The binder covers a patch of strands and loops, bearing both hydrophobic and polar side chains, on a lipocalin-like domain-containing protein from Flavobacteriia. All structures and binding effects here are computed, not measured.

Target: MKRILTLLLIGFLISSCSNDDDISNQIIGNWKLTEAKFYGIEGEGSIDYSDENIIYNFKANGILVVSGGDNAGYTNGEYEYFFGEDHLGGNTDPKVLLVKINNSKWTYDLTNKKMTLGQSYVDGPNLIFERK

Starting binder: DKLLEYIEKFKASNDEKTKTEAAENILDYLRSNAKSLKAKDYSEDTLKFLQNLMPFFQKNYEASTALSYQFYLRKLLKSSQ

Structure prediction before any mutation:
């Protein structure tokens, strides 16, 4: 029993390690959207979602499930996602760590247990999450 | 008022291209005039229409665009008289 579980864990971890990826496991799980921040020419501001219980569940299988989100960005449902290094712009630009949800690329930052998904690079919002 | 003109174009259209063009003009107008627009200058029906337009942005645009619309709409609705 214990040795079978160990072999499965080693096999799984070996596959994961080829992807350099304690970082890739960082995003997996439930994240509560707390805020959207805007930095536009018309002024800075935010929307506070703390009372709306909007949850992004990043599953290990590459599916994002959104709940509570029917009037905030992504509607409730399932989305394909990718988390890893990719180009924000053209394929000659340096790769950065990002989250792609369907066809939209978001910059990724995890600081002090807050995740930020950002589109300020194209004058879009930054989304602020806390792990739930 | 250009905002009312864009709203009427949206309502009158049966064509998705014309609807999306009108919706984009509505968002651009709200964004470009965010500091000067006041809710008291618009009818209850106009403000209700703008609130009911949110699902159109969520269904037809990227999440960042829908969030921008929500932000500027909330800014209008909370504007001082």

Mutations are always in the binder. Each mutant is built on and compared with the baseline, the best design so far.

Q: Do proline in place of Ala34 and tyrosine in place of Phe71 improve or spoil binding?

A: They improve predicted binding, and both join the baseline. Pro34, in a loop, rests against target Ile41 and Glu42, where alanine only grazed Glu42. Tyr71, on helix 4, keeps phenylalanine's contacts with target Phe38, Gly45, Ser46 and Ile47. Either mutation could be responsible.

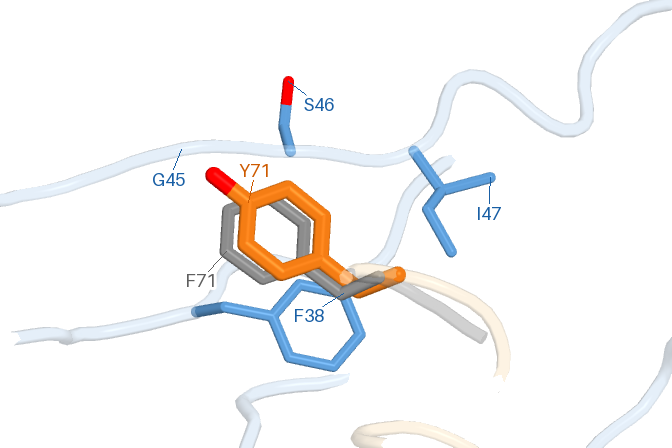
Tyrosine (orange) in place of Phe71 (gray), with target Phe38, Gly45, Ser46 and Ile47 (blue). Dashes in these pictures mark polar contacts in a single prediction; the text counts only contacts that most of the models share.

Q: Would you expect isoleucine in place of Ala63 to help engage the target?

A: No, it is expected to hinder engagement. This helix 4 residue now meets target Gly73 and Trp106 besides Tyr74, but binder Ser64 loses its hydrogen bond to target Gln119. The added bulk may displace its neighbours.

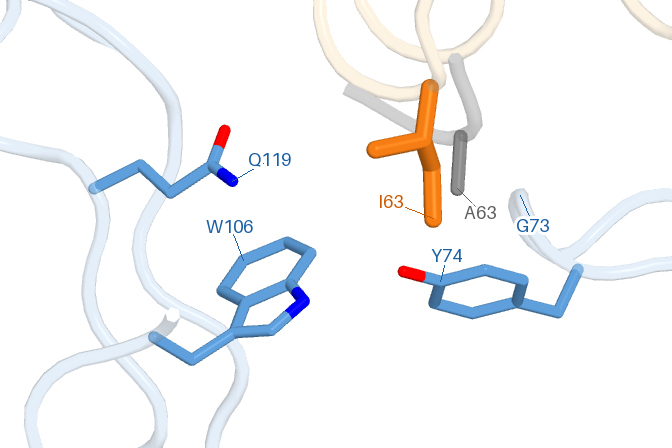
Isoleucine in place of Ala63, with target Gly73, Tyr74, Trp106 and Gln119.

Q: How do arginine in place of Lys35 and tyrosine in place of Leu67 affect complex formation?

A: It is predicted to be strongly disfavoured. Loop residue Arg35 adds a salt bridge to target Glu42. On helix 4, Tyr67 keeps leucine's pocket of target Phe38, Gly73, Pro125 and Leu127, reaches Leu33, Tyr49 and Ala72, and hydrogen-bonds to Tyr56. Burying its hydroxyl may cost more than that bond repays.

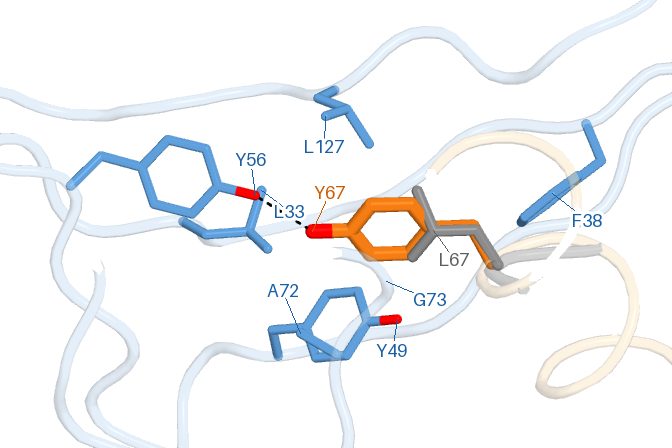
Tyrosine in place of Leu67, with target Leu33, Phe38, Tyr49 and Tyr56.

Q: With isoleucine in place of Leu30 and tyrosine in place of Leu67, is the binder stronger or weaker?

A: Much weaker, by prediction. Position 30, on helix 2, makes no lasting target contact either way, while Tyr67 again bonds to target Tyr56. The shared tyrosine is the likely culprit, though neither mutant isolates it.

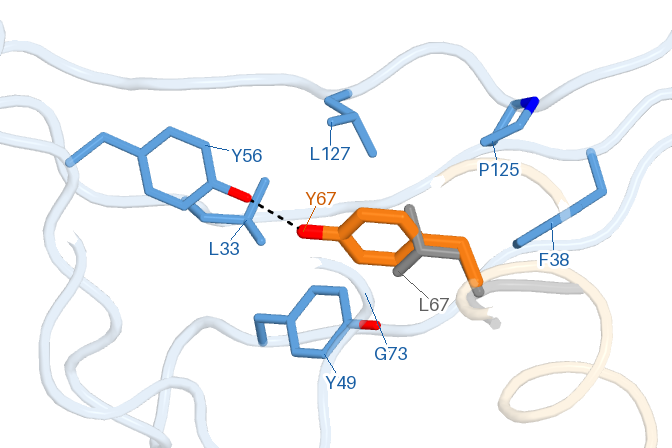
Tyrosine in place of Leu67, with target Tyr56, Pro125 and Leu127.

Q: What happens to affinity with arginine in place of Lys35 and valine in place of Ser64?

A: Predicted affinity falls. Arg35 now only brushes target Glu42. Val64, on helix 4, lies against target Gln119 and Pro125 but lacks serine's hydroxyl for bonding to Gln119, which may explain the loss.

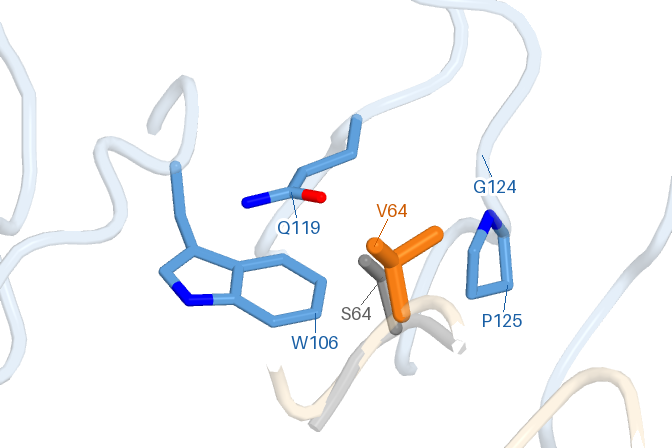
Valine in place of Ser64, with target Gln119 and Pro125.

Q: Do lysine in place of Glu62 and glutamate in place of Leu67 improve or spoil binding?

A: They badly spoil predicted binding. In the baseline, loop residue Glu62 hydrogen-bonds to target Ser104 and Leu67 occupies the hydrophobic pocket. The mutant cannot be placed reliably, so its contacts are unknown, but burying a charge there is probably costly.

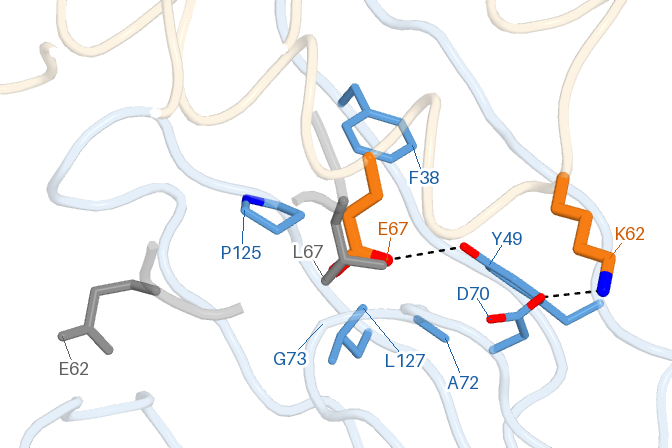
Glutamate in place of Leu67 and lysine in place of Glu62, with target Phe38, Pro125 and Leu127.

Q: Should lysine in place of Arg31 and glutamine in place of Arg74 help engagement?

A: Yes, they are predicted to help, and both are carried forward. Position 31, on helix 2, skims target Ile41 as before. Gln74, on helix 4, gives up arginine's salt bridge to target Glu52 and most contact with Ile47. These contacts do not explain the gain.

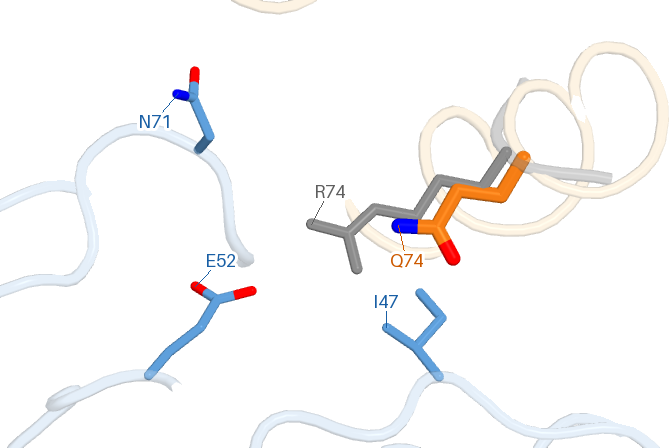
Glutamine in place of Arg74, with target Ile47, Glu52 and Asn71.

Q: How does phenylalanine in place of Gln74 affect complex formation?

A: It is predicted to be disfavoured. The ring settles against target Ile47, which glutamine hardly reaches, so extra hydrophobic contact here apparently does not pay.

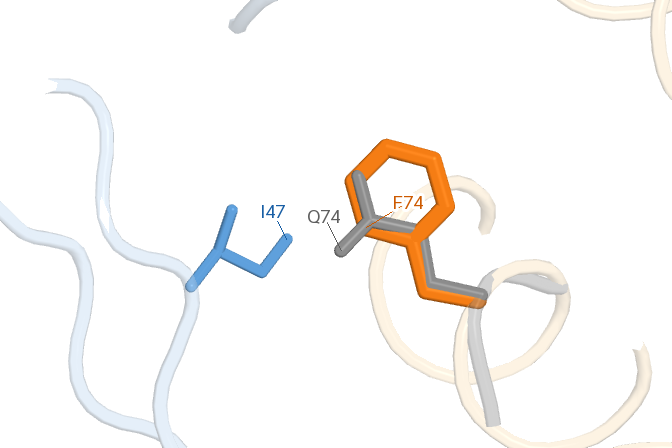
Phenylalanine in place of Gln74, with target Ile47.

Q: Do phenylalanine in place of Ser68 and asparagine in place of Ser80 make a stronger or weaker binder?

A: Neither; modelled binding is about equal, and the baseline stands. Phe68, on helix 4, covers target Phe38, Gly124 and Pro125, where serine only grazed Phe38. Binder Pro34 and Lys75 lose contact with target Glu42, perhaps offsetting that. Loop position 80 stays off the interface.

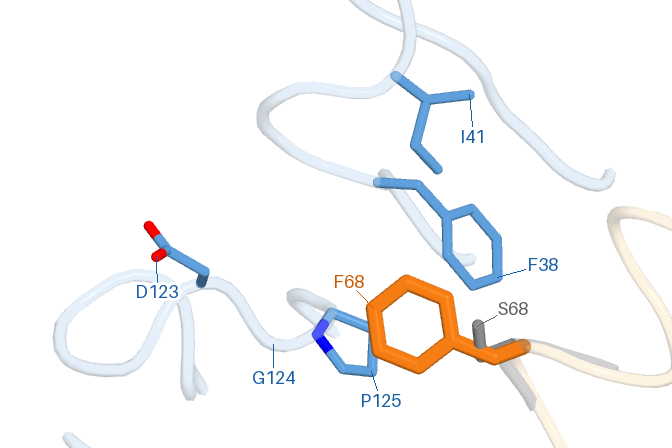
Phenylalanine in place of Ser68, with target Phe38, Gly124 and Pro125.

Q: What happens to affinity with leucine in place of Ala66?

A: Computed affinity falls sharply. Ala66, on helix 4, has no persistent target contact, and leucine merely brushes target Gly73. Binder Gln70 loses its packing against target Tyr49, suggesting that the bulk shifts the helix.

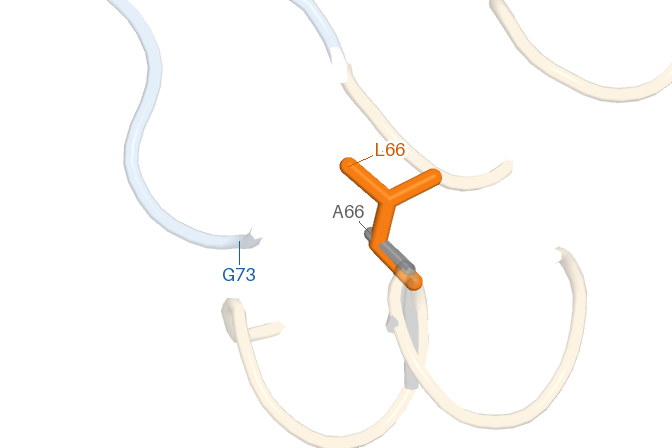
Leucine in place of Ala66, with target Gly73.

Q: Do valine in place of Leu67 and histidine in place of Tyr71 improve or spoil binding?

A: They severely spoil modelled binding. The shorter Val67 loses target Gly73, while His71 loses target Ser46 and hydrogen-bonds to the Gly43 backbone. Poorer hydrophobic packing at either position could be the cause.

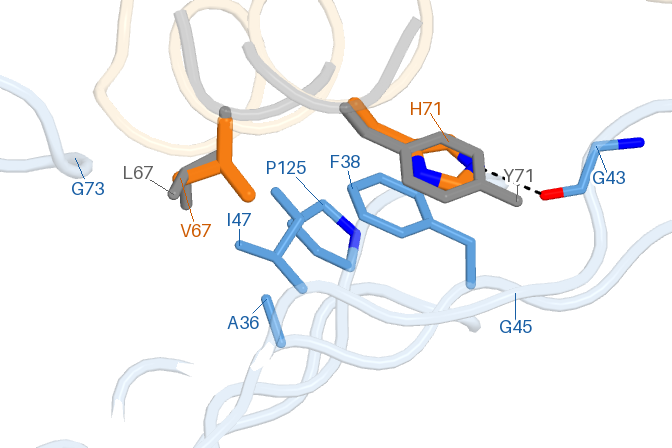
Valine in place of Leu67 and histidine in place of Tyr71, with target Phe38, Gly43 and Gly73.

Q: Would you expect threonine in place of Ala66 to help engagement?

A: No, it is predicted to hinder it. Unlike alanine, threonine lightly touches target Ala72 and Gly73. As with leucine, there may be too little room beside this target loop.

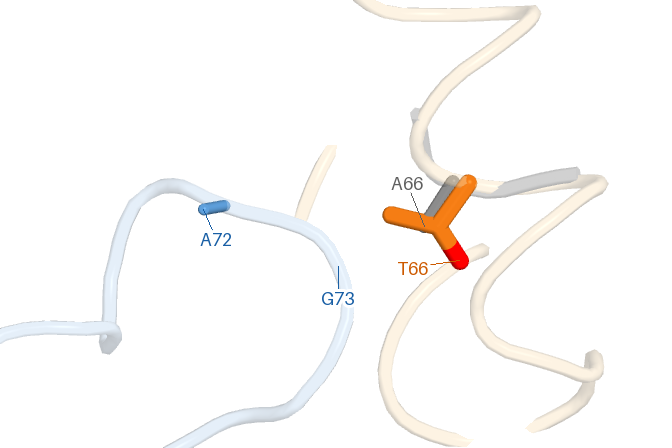
Threonine in place of Ala66, with target Ala72 and Gly73.

Q: How does phenylalanine in place of Leu67 affect complex formation?

A: It is predicted to be favoured, and Phe67 enters the baseline. The ring keeps leucine's partners and adds target Leu33, Tyr49, Ala72 and Tyr74. It seems to fill the pocket better, which points to the hydroxyl as tyrosine's problem.

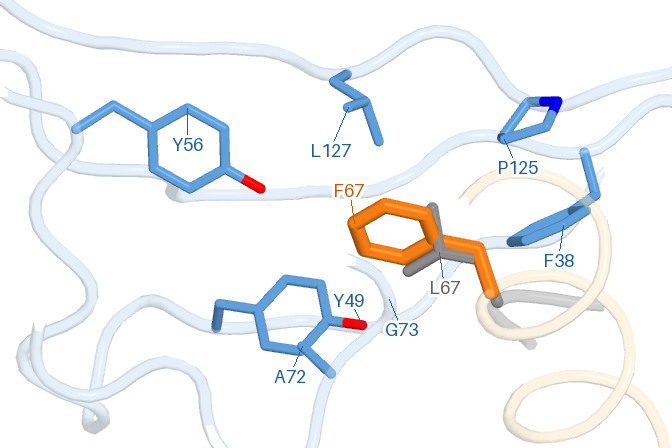
Phenylalanine in place of Leu67, with target Phe38, Tyr49, Ala72 and Leu127.

Q: With leucine in place of Phe67 and asparagine in place of Ser68, is the binder stronger or weaker?

A: It is predicted to be weaker. Leu67 loses target Leu33, Tyr49 and Tyr74, while Asn68 only skims target Phe38 and Asp123. The emptier pocket is the likelier cause.

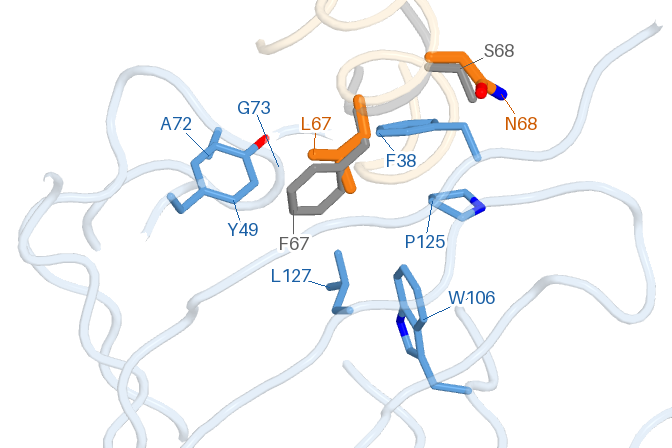
Leucine in place of Phe67 and asparagine in place of Ser68, with target Phe38, Tyr49 and Pro125.

Q: What happens to affinity with asparagine in place of Glu62 and leucine in place of Ala66?

A: Predicted affinity drops steeply. Either residue at 62 grazes target Ser104, and either at 66 meets target Gly73. However, binder Met54 and Gln58 lose their hold on target Ala72, again suggesting crowding by Leu66.

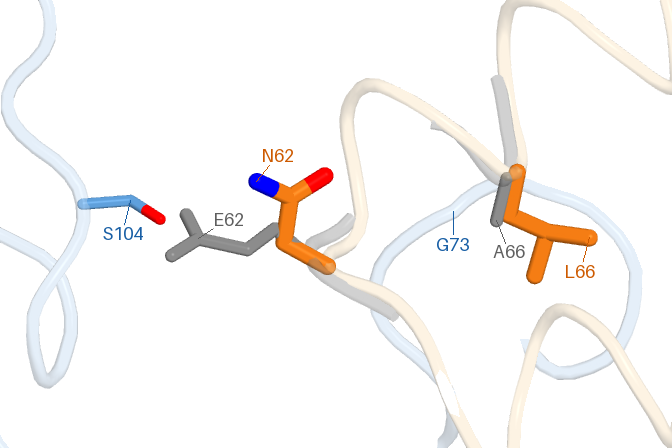
Leucine in place of Ala66 and asparagine in place of Glu62, with target Gly73 and Ser104.

Q: Do proline in place of Ser32 and methionine in place of Gln74 improve or spoil binding?

A: They spoil predicted binding. Pro32 loses serine's faint contact with target Ile41 and may distort helix 2. Met74 leans on target Ile47, while binder Phe67 loses target Phe38 and Tyr74. Either mutation might unseat the ring.

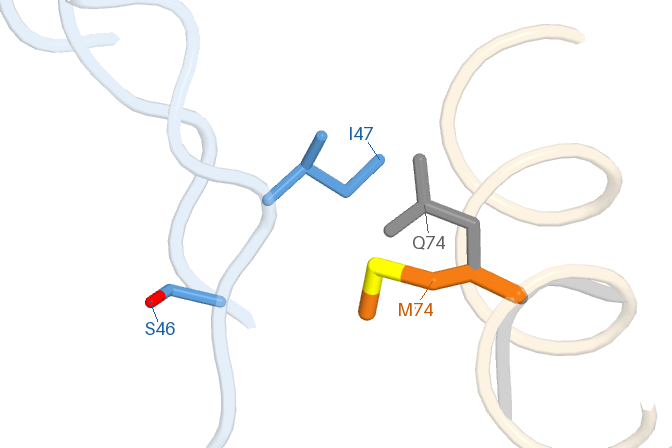
Methionine in place of Gln74, with target Ser46 and Ile47.

The best design carries Lys31, Pro34, Phe67, Tyr71 and Gln74. Its interface is confidently modelled, and it is predicted to bind far better than the start.

Final binder: DKLLEYIEKFKASNDEKTKTEAAENILDYLKSNPKSLKAKDYSEDTLKFLQNLMPFFQKNYEASTAFSYQYYLQKLLKSSQ

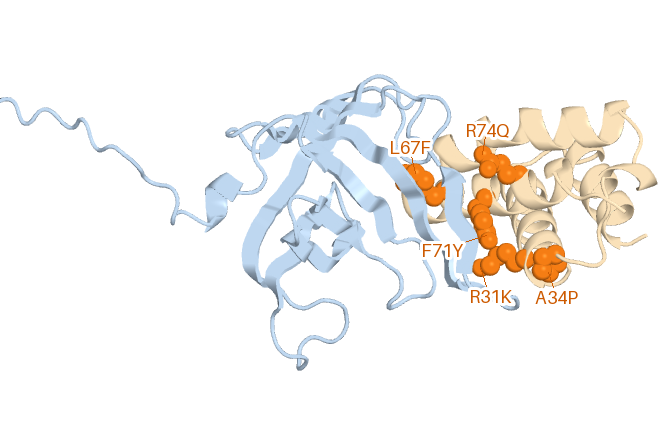
The final complex, with the target pale blue, the binder pale orange and mutated side chains as orange spheres.

The predictions favour a binder anchored by helix 4, with phenylalanine at 67 filling the hydrophobic pocket and an aromatic residue such as tyrosine at 71 across target Phe38 and Ile47. Around them, polar Gln58, Ser64 and Gln70 hydrogen-bond to the target's Asp70–Ala72 backbone, Gln119 and Tyr49. Positions 63 and 66 do best as small alanines, while Pro34, Tyr71, Lys31 and Gln74 are supported only as pairs of mutations. The predictions argue against a hydroxyl, a charge or a shorter side chain at 67, added bulk at 63 or 66, losing the hydroxyl at 64, and large hydrophobic residues at 74.